# A nanobody against the septation protein SpoVG

The surface of SpoVG covered by this nanobody is made mostly of β-strands and their adjoining loops, with aromatic and aliphatic side chains set among charged ones. The target comes from a bacterium of the candidate phyla. All structures and binding outcomes here come from computed models of the complex, and none is measured.

Target sequence: MKVTDVRIHRVPPGRGPVRAFATITLDDELVIHDFRVVESARGLFVGMPCRKTKQGEWQDIVFAISTPLADHLRETILRAYHDEMAHPGPA

Starting nanobody: QVQLQESGGGLVQAGGSLRLSCAASGTLSNVNLMGWYRQAPGKERELVAGILIGGFLLYADSVKGRFTISRDNAKNTVYLQMNSLKPEDTAVYYCAVRLSPRNSDRPSQSYWGQGTQVTVSS

Numbering runs sequentially along each chain, without an antibody numbering scheme. Every candidate mutates the binder and is compared with the working design, the best so far, which is initially the starting nanobody.

## CDR1 and CDR3 around the target's Trp58 and Phe63

The first candidate, Asn32Tyr, replaces a CDR1 residue resting against the target's Phe63. This mutation is predicted to strongly disfavor binding. The model finds no reliable placement for the binder, perhaps because a rigid ring fits poorly here.

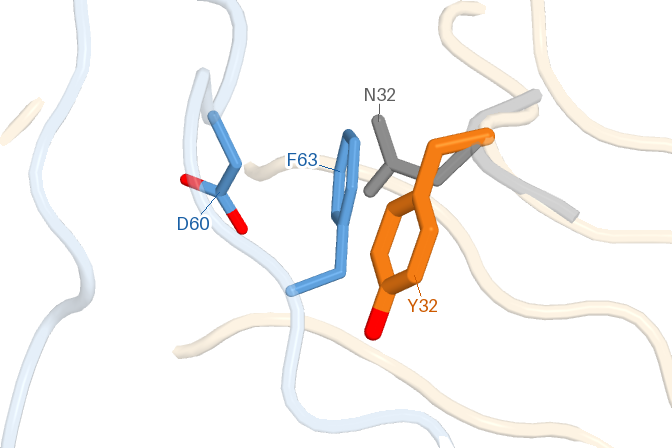
Asn32Tyr near the target's Asp60 and Phe63, with the old side chain gray, the new one orange and target residues blue. Dashes in these pictures mark polar contacts in a single prediction; the text counts only contacts that most of the models share.

In CDR3, Asn103 grazes the target's Trp58, while Ser104 lies against it and hydrogen-bonds through its backbone to the target's Arg36. When Asn103Val and Ser104Lys are introduced, the modelled complex is about as tight. Lysine meets the target's Arg36, Cys50 and Trp58 but loses the backbone bond, possibly an even trade.

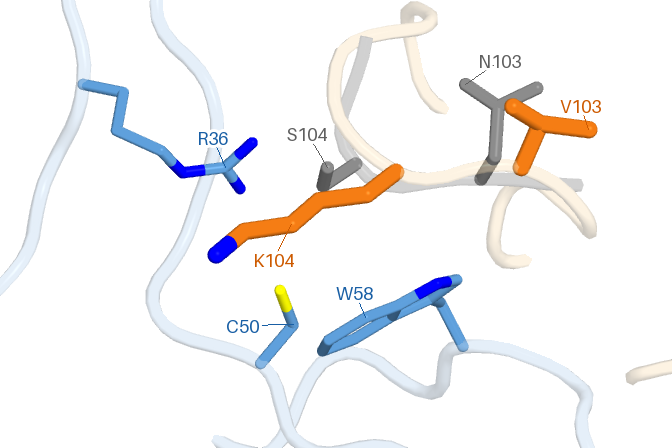
Asn103Val and Ser104Lys beside the target's Arg36, Cys50 and Trp58.

Arg98 in CDR3 forms a salt bridge with the target's Asp60 and leans on its Phe63. Arg98Leu, together with Asn103Gln, is expected to leave the binder about equally potent. The bridge disappears, but new contacts from the binder's Asn32 and Leu52 to those same target residues may compensate.

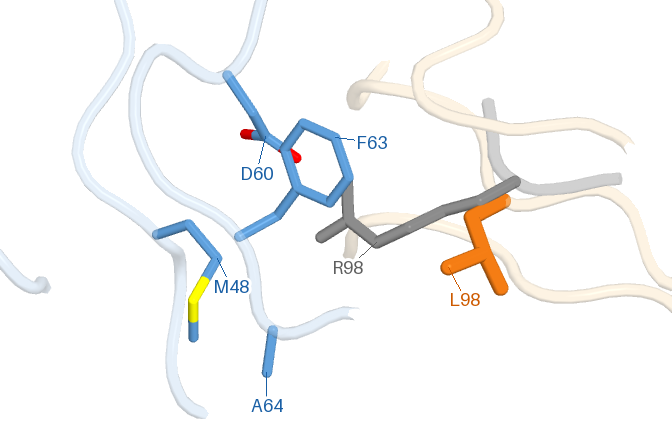
Arg98Leu among the target's Met48, Asp60, Phe63 and Ala64.

Asn103Ser and Ser104Gly shrink both residues beside the target's Trp58. With them, the binder is predicted to hold on about as firmly. Glycine gives up the Trp58 contact but keeps the bond to the target's Arg36, which needs no side chain.

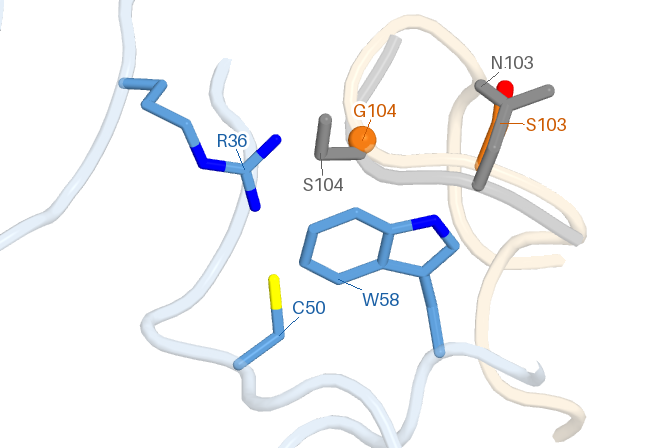
Asn103Ser and Ser104Gly near the target's Arg36 and Trp58.

Following Ser104Gly alone, predicted binding is essentially unaltered. The backbone bond again survives, suggesting that the serine side chain contributes little.

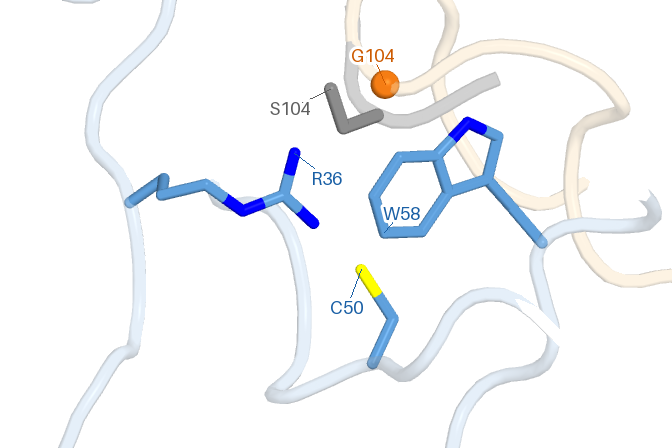
Ser104Gly beside the target's Arg36, Cys50 and Trp58.

Leu33 in CDR1 brushes the target's Phe63 and Ile65, and Ser108 in CDR3 hydrogen-bonds to its Asp60. Leu33Arg with Ser108Asn strongly disfavors binding in the prediction, and no convincing complex forms. A charge beside hydrophobic residues could be responsible, as could a disrupted serine bond.

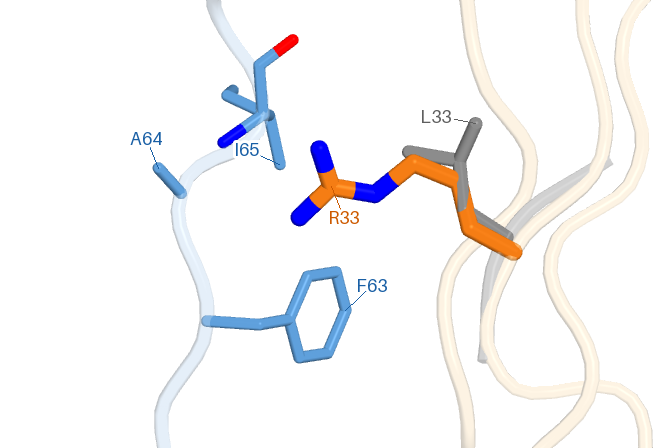
Leu33Arg laid onto the earlier design's pose, near the target's Phe63, Ala64 and Ile65.

Asn32His and Ser104Arg revisit the contacts with the target's Phe63 and Trp58. When both are introduced, the modelled complex is weaker. Histidine touches the target's Asp60 and Phe63, and arginine its Arg36, Cys50 and Trp58. The added contacts do not explain the decline, though a ring at 32 is again suspect.

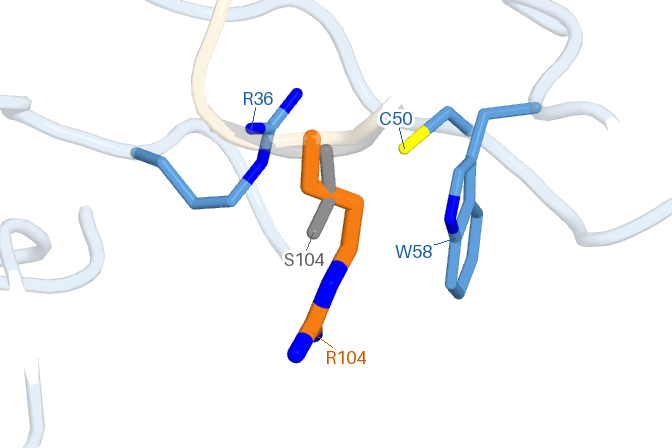
Ser104Arg beside the target's Arg36, Cys50 and Trp58.

Pro101 in CDR3 only skims the target's Trp58 and Asp60. Pro101Ile, paired with Asn32Tyr, is expected to make the binder less potent. Its placement is uncertain, as with the tyrosine alone, so little can be concluded about isoleucine.

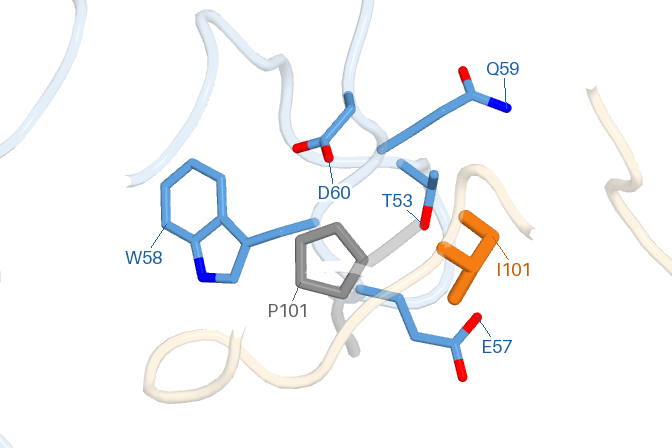
Pro101Ile near the target's Trp58, Gln59 and Asp60.

## The three loops around the target's Gln59 and Asp60

Ile53 in CDR2 makes only glancing contact with the target's Gln59, as does Arg106 in CDR3 with its Phe45. With Ile53Tyr and Arg106Gly, the binder is predicted to hold more firmly, and this becomes the working design. Tyrosine lies against the target's Thr53 and Gln59, while binder residues 30 to 32 gain hydrogen bonds to the target's Glu57 and Gln59. The ring may help seat CDR1, although glycine's flexibility could also contribute.

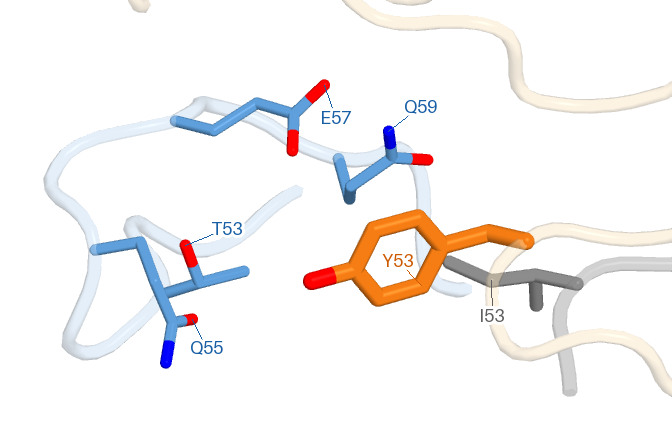
Ile53Tyr near the target's Thr53, Gln55, Glu57 and Gln59.

In CDR3, Ser100 hydrogen-bonds to the target's Gln59 and Asp60 backbone, and Asp105 rests on its Pro17. Following Ser100Tyr and Asp105Val, predicted binding is reduced. Valine keeps the proline contact, but both serine bonds and the recently gained CDR1 bonds vanish. Tyrosine may be too bulky for this polar network.

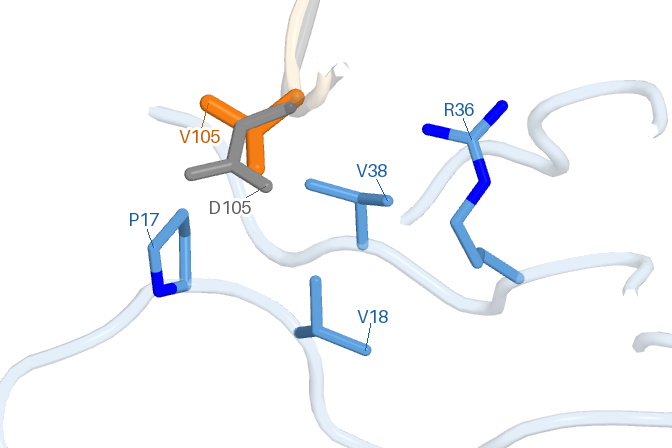
Asp105Val near the target's Pro17, Val18 and Arg36.

Ser104Thr adds a methyl group to the residue against the target's Trp58. It has a roughly neutral influence on predicted binding. Threonine keeps the backbone bond and also leans on the target's Arg36, apparently too small an addition to matter.

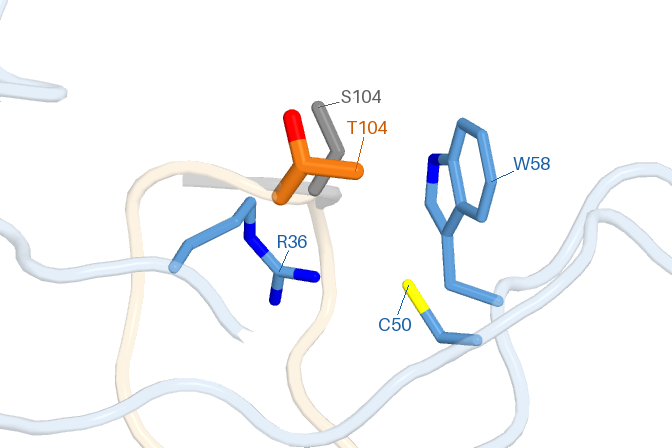
Ser104Thr beside the target's Arg36, Cys50 and Trp58.

Arg98Lys keeps the positive charge that pairs with the target's Asp60. When it is introduced, the modelled complex is weaker. Lysine still touches the target's Phe63 but forms no salt bridge, and the binder's Val31 loses its bond to the target's Gln59. The binder's Asn32 turns to Asp60 as it did with Arg98Leu, so the contacts only partly explain the different outcome.

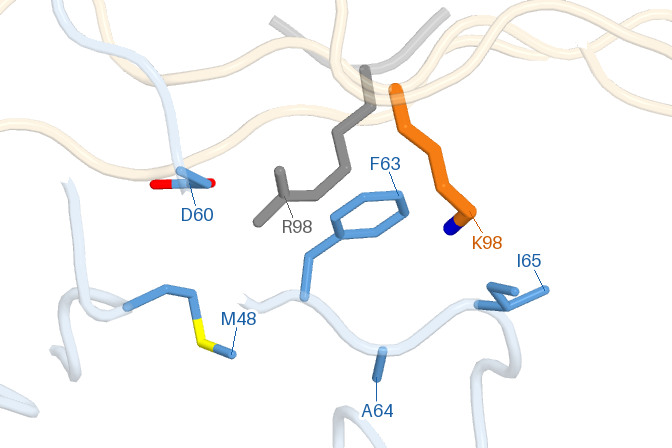
Arg98Lys near the target's Asp60, Phe63 and Ala64.

Asn32 now hydrogen-bonds to the target's Gln59, and Arg98 still pairs with its Asp60. Asn32Ser with Arg98Asp is expected to make the binder far less potent, and no dependable binding arrangement emerges. Repulsion between the two aspartates is plausible, but the serine may share the blame.

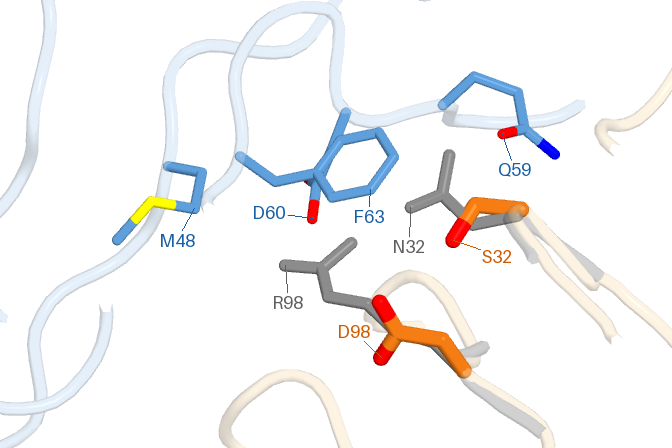
Asn32Ser and Arg98Asp laid onto the earlier design's pose, near the target's Gln59, Asp60 and Phe63.

## The CDR3 tip at the target's Arg36, and the neighboring loops

Ser104Trp places a large ring system at the position touching the target's Arg36 and Trp58. With it, the binder is predicted to hold more firmly, and the mutation joins the working design. Tryptophan keeps the backbone bond and reaches the target's Val18 and Phe21 as well. It probably covers hydrophobic surface that the other side chains tried here miss.

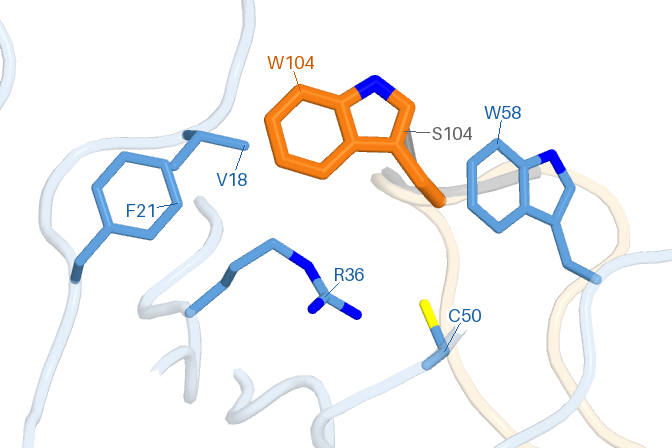
Ser104Trp among the target's Val18, Phe21, Arg36, Cys50 and Trp58.

Asn32Lys replaces a residue that now bonds to the target's Gln59 and Asp60 backbone and touches its Phe63. Following this mutation, predicted binding is about the same. Lysine takes over the Asp60 salt bridge from the binder's Arg98, which bonds instead to the backbone of the target's Ala64 and Ile65. The exchange appears to break even.

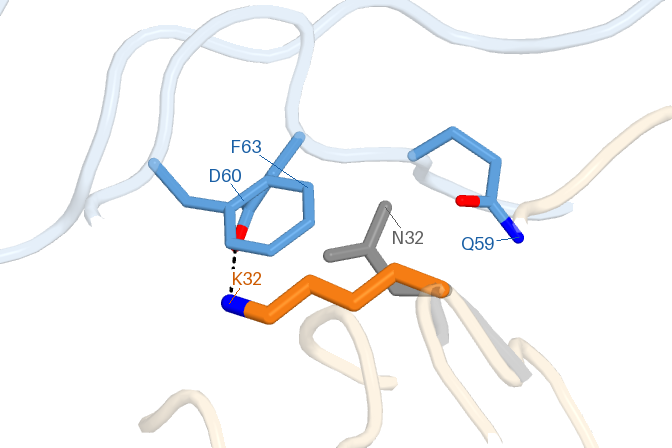
Asn32Lys near the target's Gln59, Asp60 and Phe63.

Ser29 in CDR1 has no lasting target contact, while Asp105 sits on the target's Pro17. Ser29His with Asp105Pro is predicted to favor binding, and both are carried forward. Proline meets the target's Val18, and the backbones of binder residues 105 and 106 bond to the target's Arg36 in place of residue 104. Histidine makes no steady contact, so a loop shaped by proline is the likelier explanation, though neither mutation is tried alone.

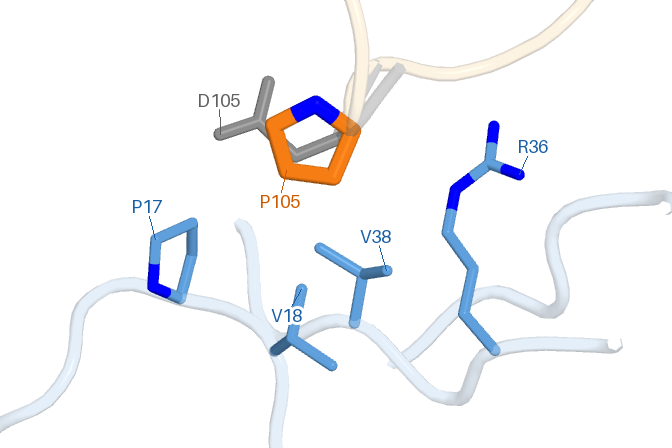
Asp105Pro near the target's Pro17, Val18, Arg36 and Val38.

Tyr53Ile and Pro105Tyr replace the ring against the target's Thr53 and Gln59 and the proline against its Val18. When they are introduced, the modelled complex is much weaker. Isoleucine misses Thr53, and three CDR1 bonds to Gln59 disappear. The new tyrosine touches the target's Pro17 and Val18 but lacks proline's backbone bond to its Arg36. Both sites may contribute to the loss.

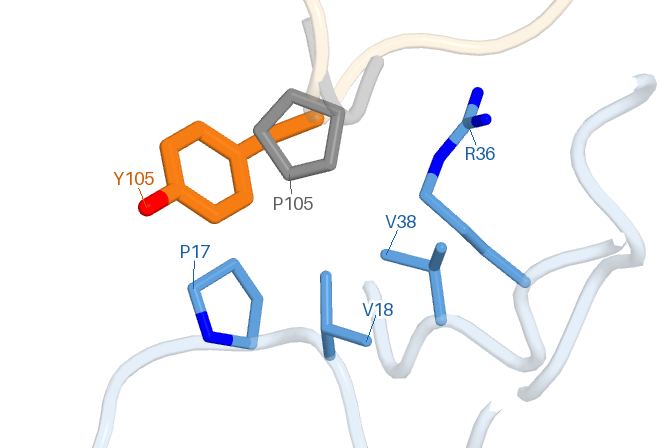
Pro105Tyr near the target's Pro17, Val18, Arg36 and Val38.

Tyr53Met and Arg98Tyr alter the contacts with the target's Thr53 and Asp60, respectively. The pair is expected to make the binder less potent. Tyrosine at 98 offers Asp60 a hydrogen bond in place of the salt bridge, and methionine misses Thr53. The same three CDR1 bonds vanish, again suggesting that the binder's Tyr53 supports them.

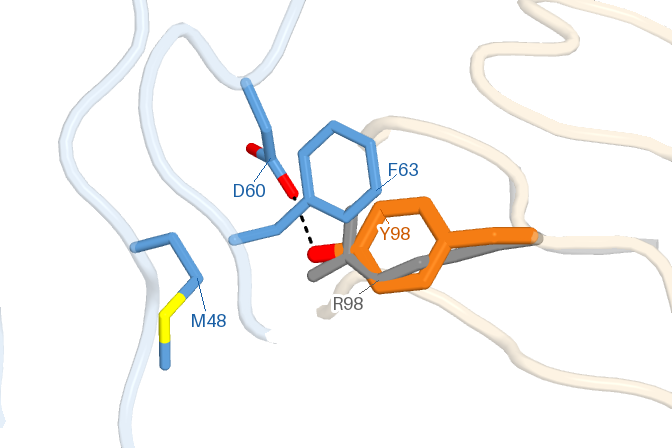
Arg98Tyr near the target's Met48, Asp60 and Phe63.

## The assembled interface

The best design overall carries Ser29His, Ile53Tyr, Ser104Trp, Asp105Pro and Arg106Gly. It is predicted to bind far better than the starting nanobody, with a confidently modelled interface.

Final sequence: QVQLQESGGGLVQAGGSLRLSCAASGTLHNVNLMGWYRQAPGKERELVAGILYGGFLLYADSVKGRFTISRDNAKNTVYLQMNSLKPEDTAVYYCAVRLSPRNWPGPSQSYWGQGTQVTVSS

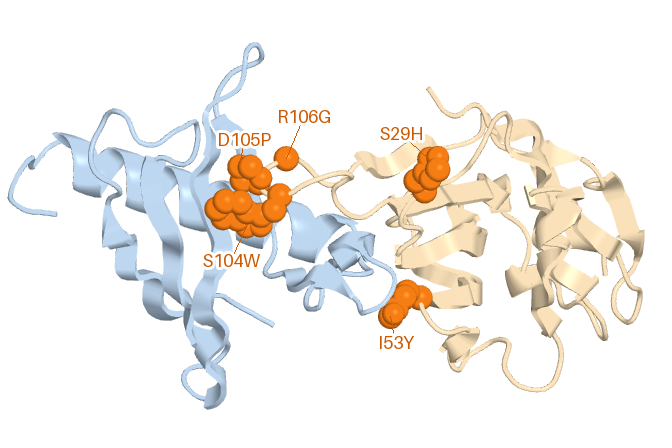
The whole final complex, with the target pale blue, the binder pale orange and side chains that differ from the start as orange spheres.

The predictions favor a polar network along the target's Trp58, Gln59 and Asp60. Binder residues 30 to 32 supply hydrogen bonds there, small hydroxyl side chains at 100 and 108 add more, and arginine at 98 pairs with Asp60, although that bridge can sometimes be traded away. Tyrosine at 53 covers the target's Thr53 and appears to steady this network.

At the CDR3 tip, the models favor tryptophan at 104 against the target's Val18, Phe21 and Trp58, followed by proline and glycine, whose backbones engage its Arg36. The binder's Pro107 on the target's Phe45 and framework Tyr37 on its Ile65 complete the interface, though neither is varied. Position 103 appears tolerant.

The predictions argue against tyrosine at 32 and lysine at 98. Less certainly, because the evidence comes from paired mutations, they discourage histidine at 32, arginine at 33, an acid at 98, bulk at 100, and giving up Tyr53 or Pro105.